Biochemist: The target is a DUF4258 domain-containing protein from Haploplasma axanthum: MTLDECIGNIKEYDLIYILRDKNEMVWRKYALLDDDRDEIIRGLSHGDYCYGPELNYDSNKGEVWIFKKYISKYNYEFYIKITMKDDKRKCIVISLH

The starting antibody Fv, numbered sequentially along each chain, is: VH: EVQLQQSGPVLVKPGASVKISCKASGYTFTDYYMHWVRQSNGKSLEWIGRIYPKYGVTSYKHNFKDKASLTVDKSSSTAYMELHSLTSEDSAVYYCARLPRIYWGQGTTLTVSS VL: QAVVTQESALTTSPGETVTLTCRSSTGPLDDDNVVNWVQEKPDHLFTGLIAGIRNRVPGVPARFSGSLIGDKAALTITGAQTEDEAIYFCALGQKPSIVFGGGTKLTVL

In silico complex, binder last:
């Protein structure tokens, strides 16, 4: 999967968010509702790309992509780690914090 | 096998401009950011900027915004860095590098001397 | 902007285990950070060793490993060899930029 394909899939695939303490703490701090989280993820661009694809040692979920996105509304840079389930057309958001 | 082949060493006078090339092979050139880094006489490494070859999207470290210009030629899988208004402080070894896995070019030595 | 700090020099012997560390002035390094390790050998030969804190680059010997130790990133060489004498740089991803440490000169005697 290329960066272009990754970005395209982020816009098309179903977004599945992993419930983790780091994620939930940031979601509460900035009052991120479902639509707010989707807006952040769907809005990722090439300039937000940081690293990947790379092997994910934190889970058995294959390769991960890392993005960082500053959003002026929150005055905060979100760390975003995702993996793709192409066969199920799902974008797994491992990290949004 | 990923390879990044850079242009040869350059000796120029202060005030000149130079263009350093980085020819990529062993991967799809347009799929990855190309980064540029320099190493000065103190052995410190300094990031200059990056370019996404498919769209020409660039980012620069603040102090290099007026010093460096990054371009690509997609047909030859070659990245370029042009350096402007050179001074002796720009004398360094310049590298292209691809992420992920940090594949490095062999370096291009730039000497700016009167 | 971040300042990345490494030991300036370390000395080890063949067969010993040595650990190099990498600290950021912006705070603890953890899994929110992209940390790469790069080896410099004579005549400016740079080789990527570790990608994304822990991932050994293909072809890199198994004696090299990356980890987090406390608030620092670490490169461990388990059973150091004489050819491991080099300068080792920590590279922190600060999108869009990369911030390098000053490098650790490893001597193997």
């Amino acid at each position: 999967m290329t960066l272009d394909e990754c970005i395209g899939n982020i816009k098309e695939y179903d977004l599945i968010y992993i419930l983790r303490d780091k994620n939930e703490m940031v979601w509460r701090k900035y009052a991120l509702l479902d639509d707010d989280r989707d807006e952040i993820i769907r809005g990722l661009s090439h300039g937000d790309y940081c690293y990947g694809p790379e092997l994910n040692y934190d889970s058995n979920k294959g390769e991960v992509w890392i993005f960082k996105k500053y959003i002026s509304k929150y005055n905060y840079e979100f760390y975003i780690k995702i993996t793709m389930k192409d066969d199920k057309r799902k974008c797994i958001v491992i990290s949004l914090h | 096998e990923v390879q990044l082949q850079q242009s040869g060493p350059v000796l120029v006078k202060p005030g000149a401009s130079v263009k350093i090339s980085c020819k990529a092979s062993g991967y799809t050139f347009t799929d990855y950011y190309m980064h540029w880094v320099r190493q000065s006489n103190g052995k410190s490494l300094e990031w200059i900027g990056r370019i996404y070859p498919k769209y020409g999207v660039t980012s620069y470290k603040h102090n290099f915004k007026d010093k460096a210009s990054l371009t690509v030629d997609k047909s030859s899988s070659t990245a370029y860095m042009e350096l402007h208004s050179l001074t002796s402080e720009d004398s360094a070894v310049y590298y292209c590098a691809r992420l992920p896995r940090i594949y490095w070019g062999q370096g291009t030595t730039l000497t700016v001397s009167s | 902007q971040a300042v990345v700090t490494q030991e300036s020099a370390l000395t080890t012997s063949p067969g010993e285990t040595v650990t190099l560390t990498c600290r950021s002035s912006t705070g603890p390094l953890d899994d929110d950070n992209v940390v790469n390790w790069v080896q410099e050998k004579p005549d400016h030969l740079f080789t990527g060793l570790i990608a994304g804190i822990r991932n050994r680059v293909p072809g890199v010997p198994a004696r090299f490993s990356g980890s987090l130790i406390g608030d620092k990133a670490a490169l461990t060489i388990t059973g150091a060899q004489t050819e491991d004498e080099a300068i080792y740089f920590c590279a922190l991803g600060q999108k869009p930029s990369i911030v390098f440490g000053g490098g650790t000169k490893l001597t193997v005697l």

Structural biologist: All structures and binding outcomes here are computed predictions, not measurements.

Biochemist: The first trial is light G93L, in CDR-L3, where the glycine backbone hydrogen-bonds to target Lys68. Does predicted affinity rise or fall?

Structural biologist: It rises, making this the running best. Leucine keeps the bond and rests against target Tyr51, probably adding useful hydrophobic contact, although light Val34 loses target Ile66.

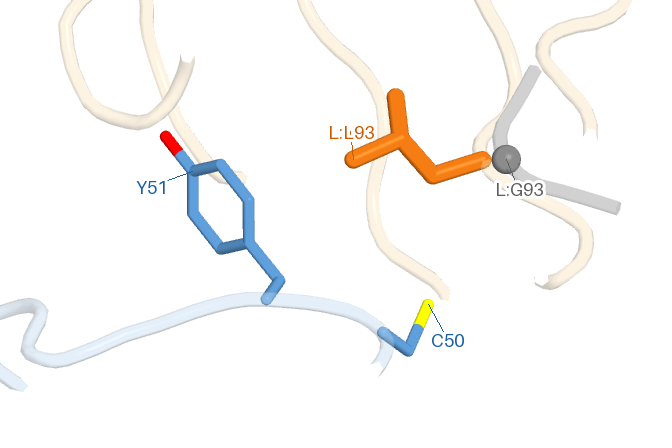
Light G93L near target Cys50 and Tyr51, with the old side chain gray, the new orange and the target blue. Here and below, any dashes link polar atoms that lie close in one sampled model; the discussion ignores those that don't recur across predictions.

Biochemist: Would ordering light L93F, replacing that leucine against target Tyr51, give me a better predicted binder?

Structural biologist: No, an equivalent one, so leucine stays. Phenylalanine also meets Tyr51, and light Asn36 gains a hydrogen bond there, but the bond to target Lys68 disappears. These changes may cancel.

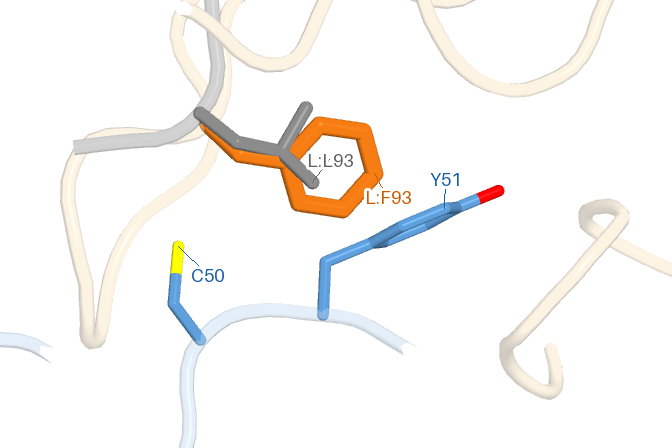
Light L93F near target Cys50 and Tyr51.

Biochemist: Next come heavy L99N and I102F, in CDR-H3. Leu99 grazes target Tyr51, and Ile102 makes no lasting contact. Is predicted binding stronger or weaker?

Structural biologist: Stronger, and both carry forward. Asn99 hydrogen-bonds to the target's Cys50 backbone, while Phe102 makes no steady contact. Light Ala51 and Gly52 now engage target Tyr51, and light Val34 regains target Ile66. The loop may sit better, but neither swap can be credited alone.

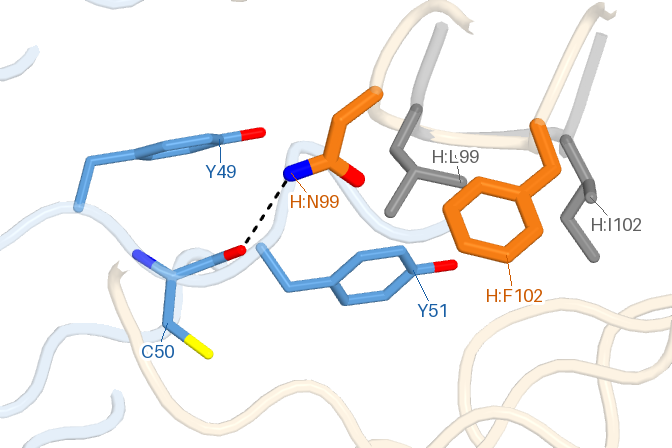
Heavy L99N and I102F with target Tyr49, Cys50 and Tyr51.

Biochemist: Heavy Tyr33, in CDR-H1, touches target Leu3 and Tyr49 and hydrogen-bonds to the His46 backbone. Does Y33W improve the prediction?

Structural biologist: It appears not; little changes, and tyrosine stays. Tryptophan lies against target His46 and Tyr49, its larger ring perhaps offsetting the lost bond and Leu3 contact.

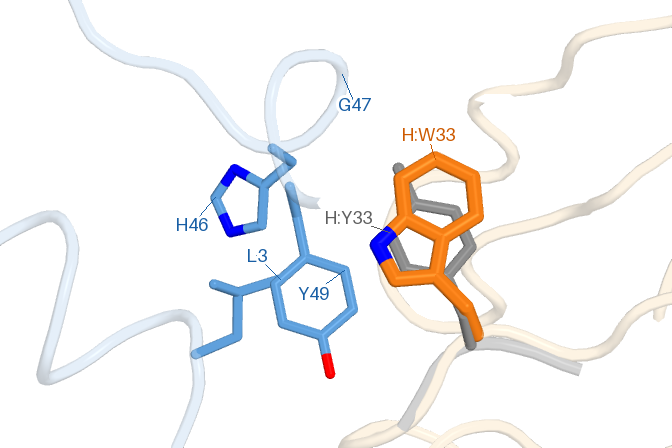
Heavy Y33W near target Leu3, His46, Gly47 and Tyr49.

Biochemist: Light Asp32, in CDR-L1, salt-bridges target Lys22 and touches Tyr79 and His97. Light Asn55, in CDR-L2, hydrogen-bonds to target Glu54. Is D32L with N55S a predicted upgrade?

Structural biologist: No, a large downgrade. Ser55 keeps its bond and Leu32 touches both rings, but target Lys22 loses its bridges to both light 32 and light Asp30. I suspect the missing charge, though the swaps come together.

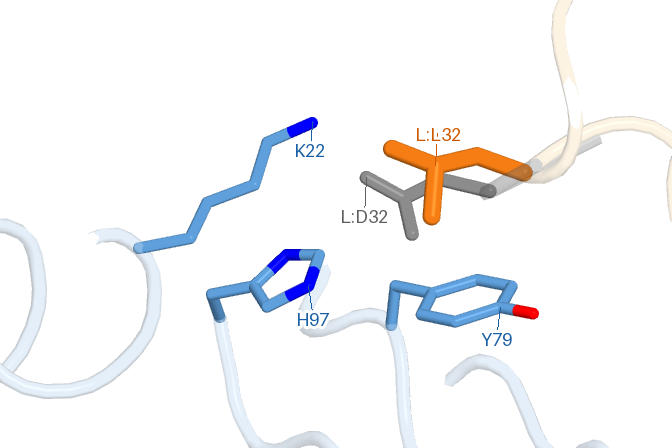
Light D32L near target Lys22, Tyr79 and His97.

Biochemist: Heavy Tyr52, in CDR-H2, sits against target Leu3 and His46, and light Arg54 against target Tyr57. Do heavy Y52D and light R54G together gain or lose predicted affinity?

Structural biologist: They lose a great deal. The complex can't be modelled reliably, so there are no contacts to interpret and no way to divide the blame.

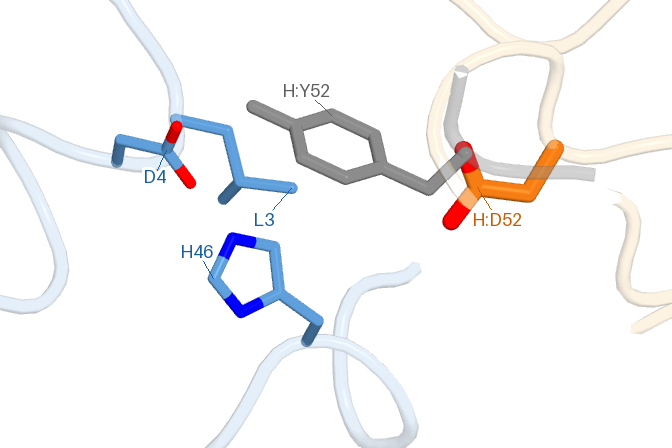
Heavy Y52D near target Leu3, Asp4 and His46.

Biochemist: Heavy Arg101 touches target Leu55, and light Leu93 touches target Tyr51. Would heavy R101I with light L93F be expected to bind better?

Structural biologist: No, worse. Phe93 still meets Tyr51, but Ile101 makes no steady contact, and heavy Asn99 shifts its bond from target Cys50 to Tyr49. L93F was neutral in an earlier design, which tentatively implicates losing the arginine.

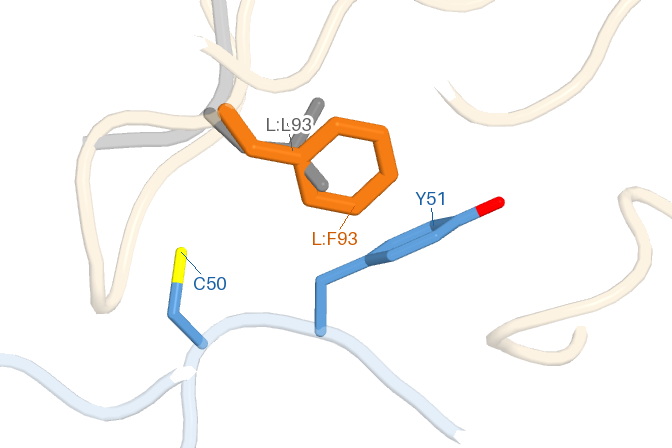
Light L93F near target Cys50 and Tyr51.

Biochemist: Now heavy Y52R, replacing the ring against target Leu3 and His46, comes with light D30L, replacing a salt bridge to target Lys22. Stronger or weaker in the prediction?

Structural biologist: Much weaker, with no trustworthy binding arrangement. Losing either the ring or the charge could be responsible.

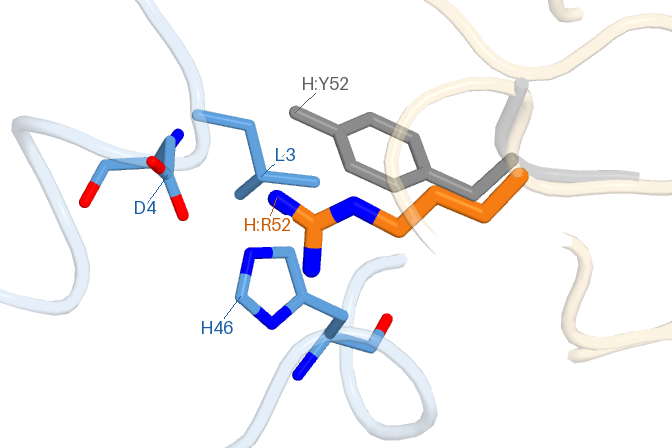
Heavy Y52R, laid onto the earlier design's pose, near target Leu3, Asp4 and His46.

Biochemist: Heavy Arg50, in CDR-H2, hydrogen-bonds to the backbone of target Gly47 and Tyr49. Is predicted binding improved by R50K?

Structural biologist: It appears not; it worsens sharply. Lysine only brushes Tyr49, and heavy Asn99 loses its bond to target Cys50. New bonds elsewhere don't compensate. The charge is unchanged, so arginine's reach and branched hydrogen-bond donors probably matter.

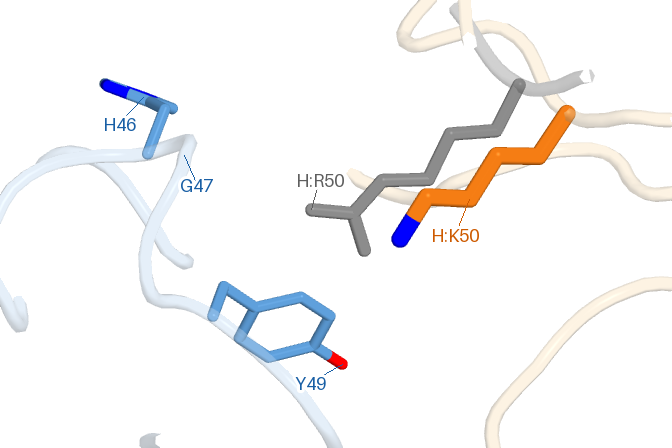
Heavy R50K near target His46, Gly47 and Tyr49.

Biochemist: Is light D32V a predicted upgrade over the aspartate that pairs with target Lys22 beside Tyr79 and His97?

Structural biologist: No, a downgrade. Valine retains only Tyr79, and light Asp30 again loses Lys22. The aspartate may hold this loop in place.

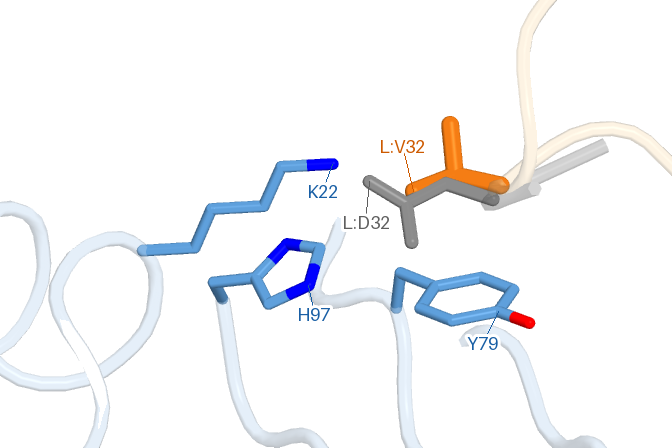
Light D32V near target Lys22, Tyr79 and His97.

Biochemist: Heavy Pro100 rests on target Tyr51. Does P100A gain or lose predicted affinity?

Structural biologist: It loses affinity. Alanine only skims target Tyr51, Gly52 and Pro53, and light Gly52 loses its bond to Tyr51, although heavy Arg101 gains a bridge to target Glu54. Proline likely supplies both contact and loop rigidity.

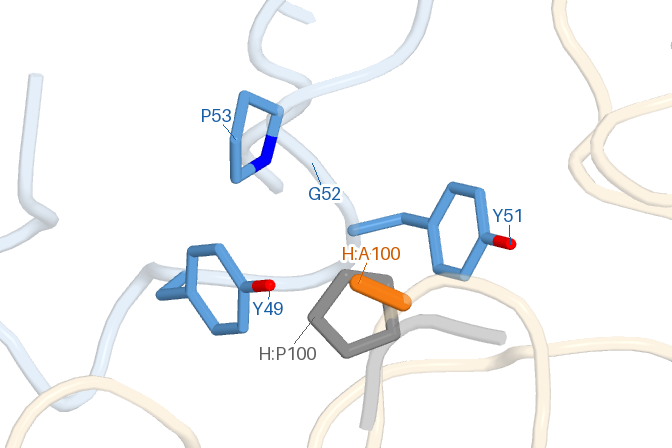
Heavy P100A near target Tyr49, Tyr51, Gly52 and Pro53.

Biochemist: Heavy Val57, in CDR-H2, has no consistent target contact. Would ordering V57L give me a better predicted binder?

Structural biologist: Yes, and it becomes the running best. The longer leucine reaches target His46, plausibly covering more of a ring already flanked by heavy-chain tyrosines.

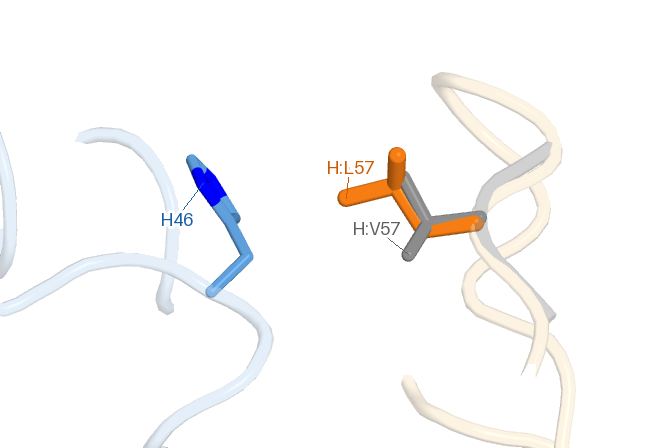
Heavy V57L near target His46.

Biochemist: Heavy Tyr33 touches target Leu3, His46 and Tyr49 and bonds to the His46 backbone; light Asn36 grazes target Tyr51. With heavy Y33L and light N36Y, is predicted binding stronger or weaker?

Structural biologist: Far weaker, and the placement becomes uncertain. Leucine may be a poor substitute for an aromatic ring, or the new tyrosine may crowd the interface; this trial can't say which.

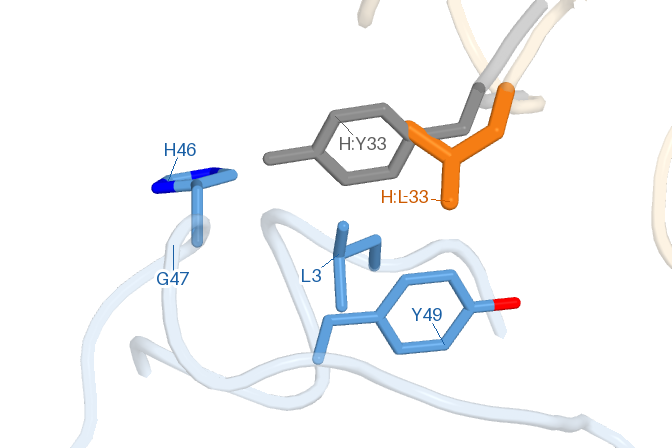
Heavy Y33L near target Leu3, His46, Gly47 and Tyr49.

Biochemist: Does heavy Y52D alone, replacing the tyrosine against target Leu3 and His46, improve the prediction?

Structural biologist: It appears not; it deteriorates badly, again without a dependable complex. This swap alone is enough. With the arginine variant, it suggests that this patch prefers a ring to a charge.

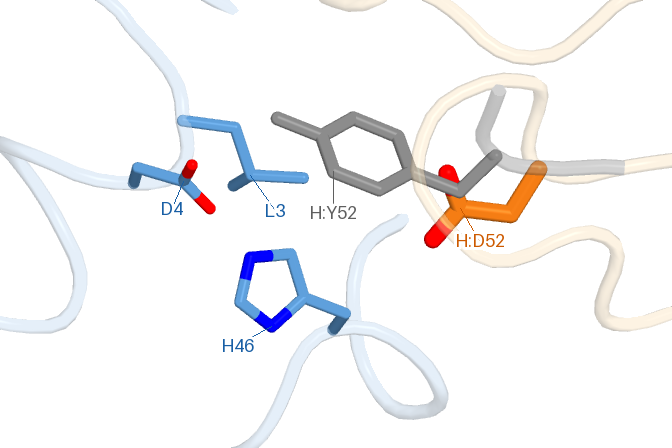
Heavy Y52D near target Leu3, Asp4 and His46.

Biochemist: Light Asp32 bridges target Lys22, touches Tyr79 and now also hydrogen-bonds to His97. Is D32W a predicted upgrade?

Structural biologist: No, a steep downgrade. Tryptophan touches both rings, but both Lys22 bridges vanish, as does light Asp31's backbone bond to target Lys81. As with leucine and valine, hydrophobic contact apparently can't replace the charge.

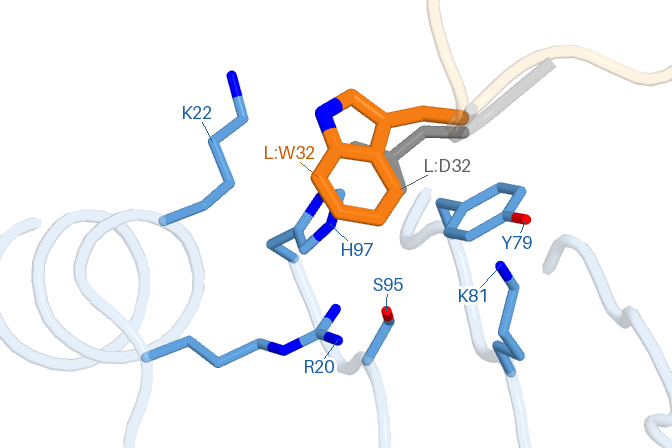
Light D32W near target Arg20, Lys22, Tyr79, Lys81, Ser95 and His97.

Biochemist: Light Asn55 touches and hydrogen-bonds to target Glu54. Does N55H gain or lose predicted affinity?

Structural biologist: Neither, so asparagine stays. Histidine keeps the bond and reaches target Tyr57, but light Arg54 loses that same ring, seemingly an even trade.

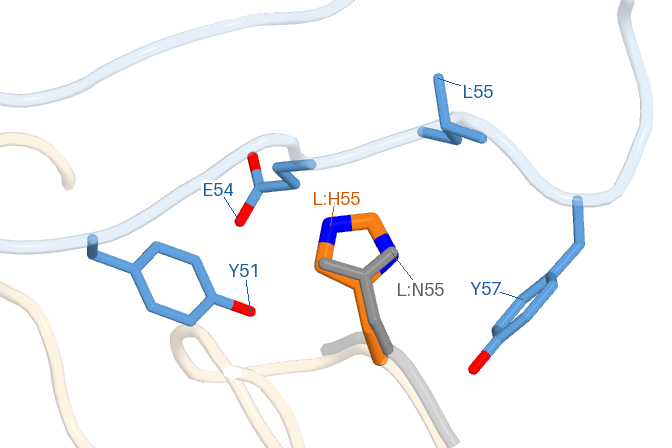
Light N55H near target Tyr51, Glu54, Leu55 and Tyr57.

Biochemist: Light Asp31 hydrogen-bonds to target Tyr57 and, through its backbone, to Lys81, but lies near the like-charged target Asp58. Would D31Q be expected to bind better?

Structural biologist: No, about equally, so aspartate stays. Glutamine touches Asp58 and keeps the Lys81 bond but loses Tyr57, perhaps cancelling any relief from repulsion.

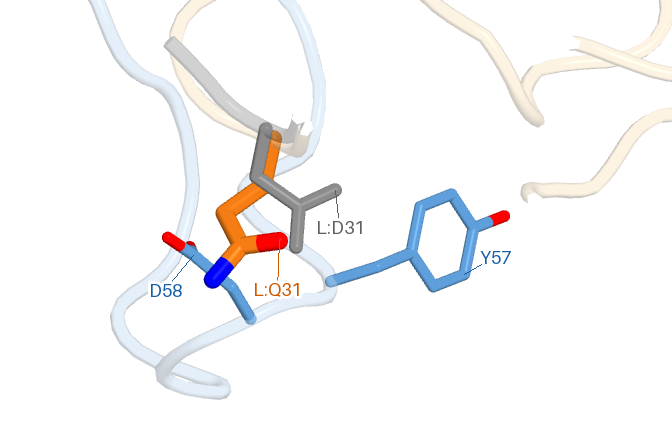
Light D31Q near target Tyr57 and Asp58.

Biochemist: Which design is best overall?

Structural biologist: The one with light G93L and heavy L99N, I102F and V57L. It is predicted to bind far better than the start, with a confidently modelled interface: VH: EVQLQQSGPVLVKPGASVKISCKASGYTFTDYYMHWVRQSNGKSLEWIGRIYPKYGLTSYKHNFKDKASLTVDKSSSTAYMELHSLTSEDSAVYYCARNPRFYWGQGTTLTVSS VL: QAVVTQESALTTSPGETVTLTCRSSTGPLDDDNVVNWVQEKPDHLFTGLIAGIRNRVPGVPARFSGSLIGDKAALTITGAQTEDEAIYFCALLQKPSIVFGGGTKLTVL

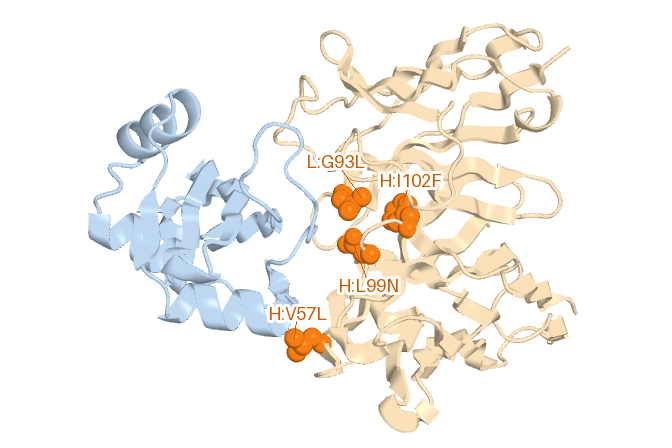
The final complex, with target pale blue, binder pale orange and changed side chains as orange spheres.

Biochemist: What does this target want from a binder?

Structural biologist: Around target Leu3 and His46, the predictions favor tyrosine at heavy 52, an aromatic at heavy 33 and leucine at heavy 57. Along the target's backbone from Gly47 to Cys50, they favor hydrogen-bond donors: arginine at heavy 50, and asparagine at heavy 99, which arrives only together with heavy Phe102. Target Tyr51 suits nonpolar neighbors, namely heavy Pro100 and leucine or phenylalanine at light 93. Target Lys22 calls for aspartate at light 32, supported by light Asp30. Light 31 and 55 tolerate the polar alternatives tried.

The predictions argue against hydrophobic residues at light 32, charge at heavy 52, lysine at heavy 50, alanine at heavy 100 and, less certainly, removing heavy Arg101.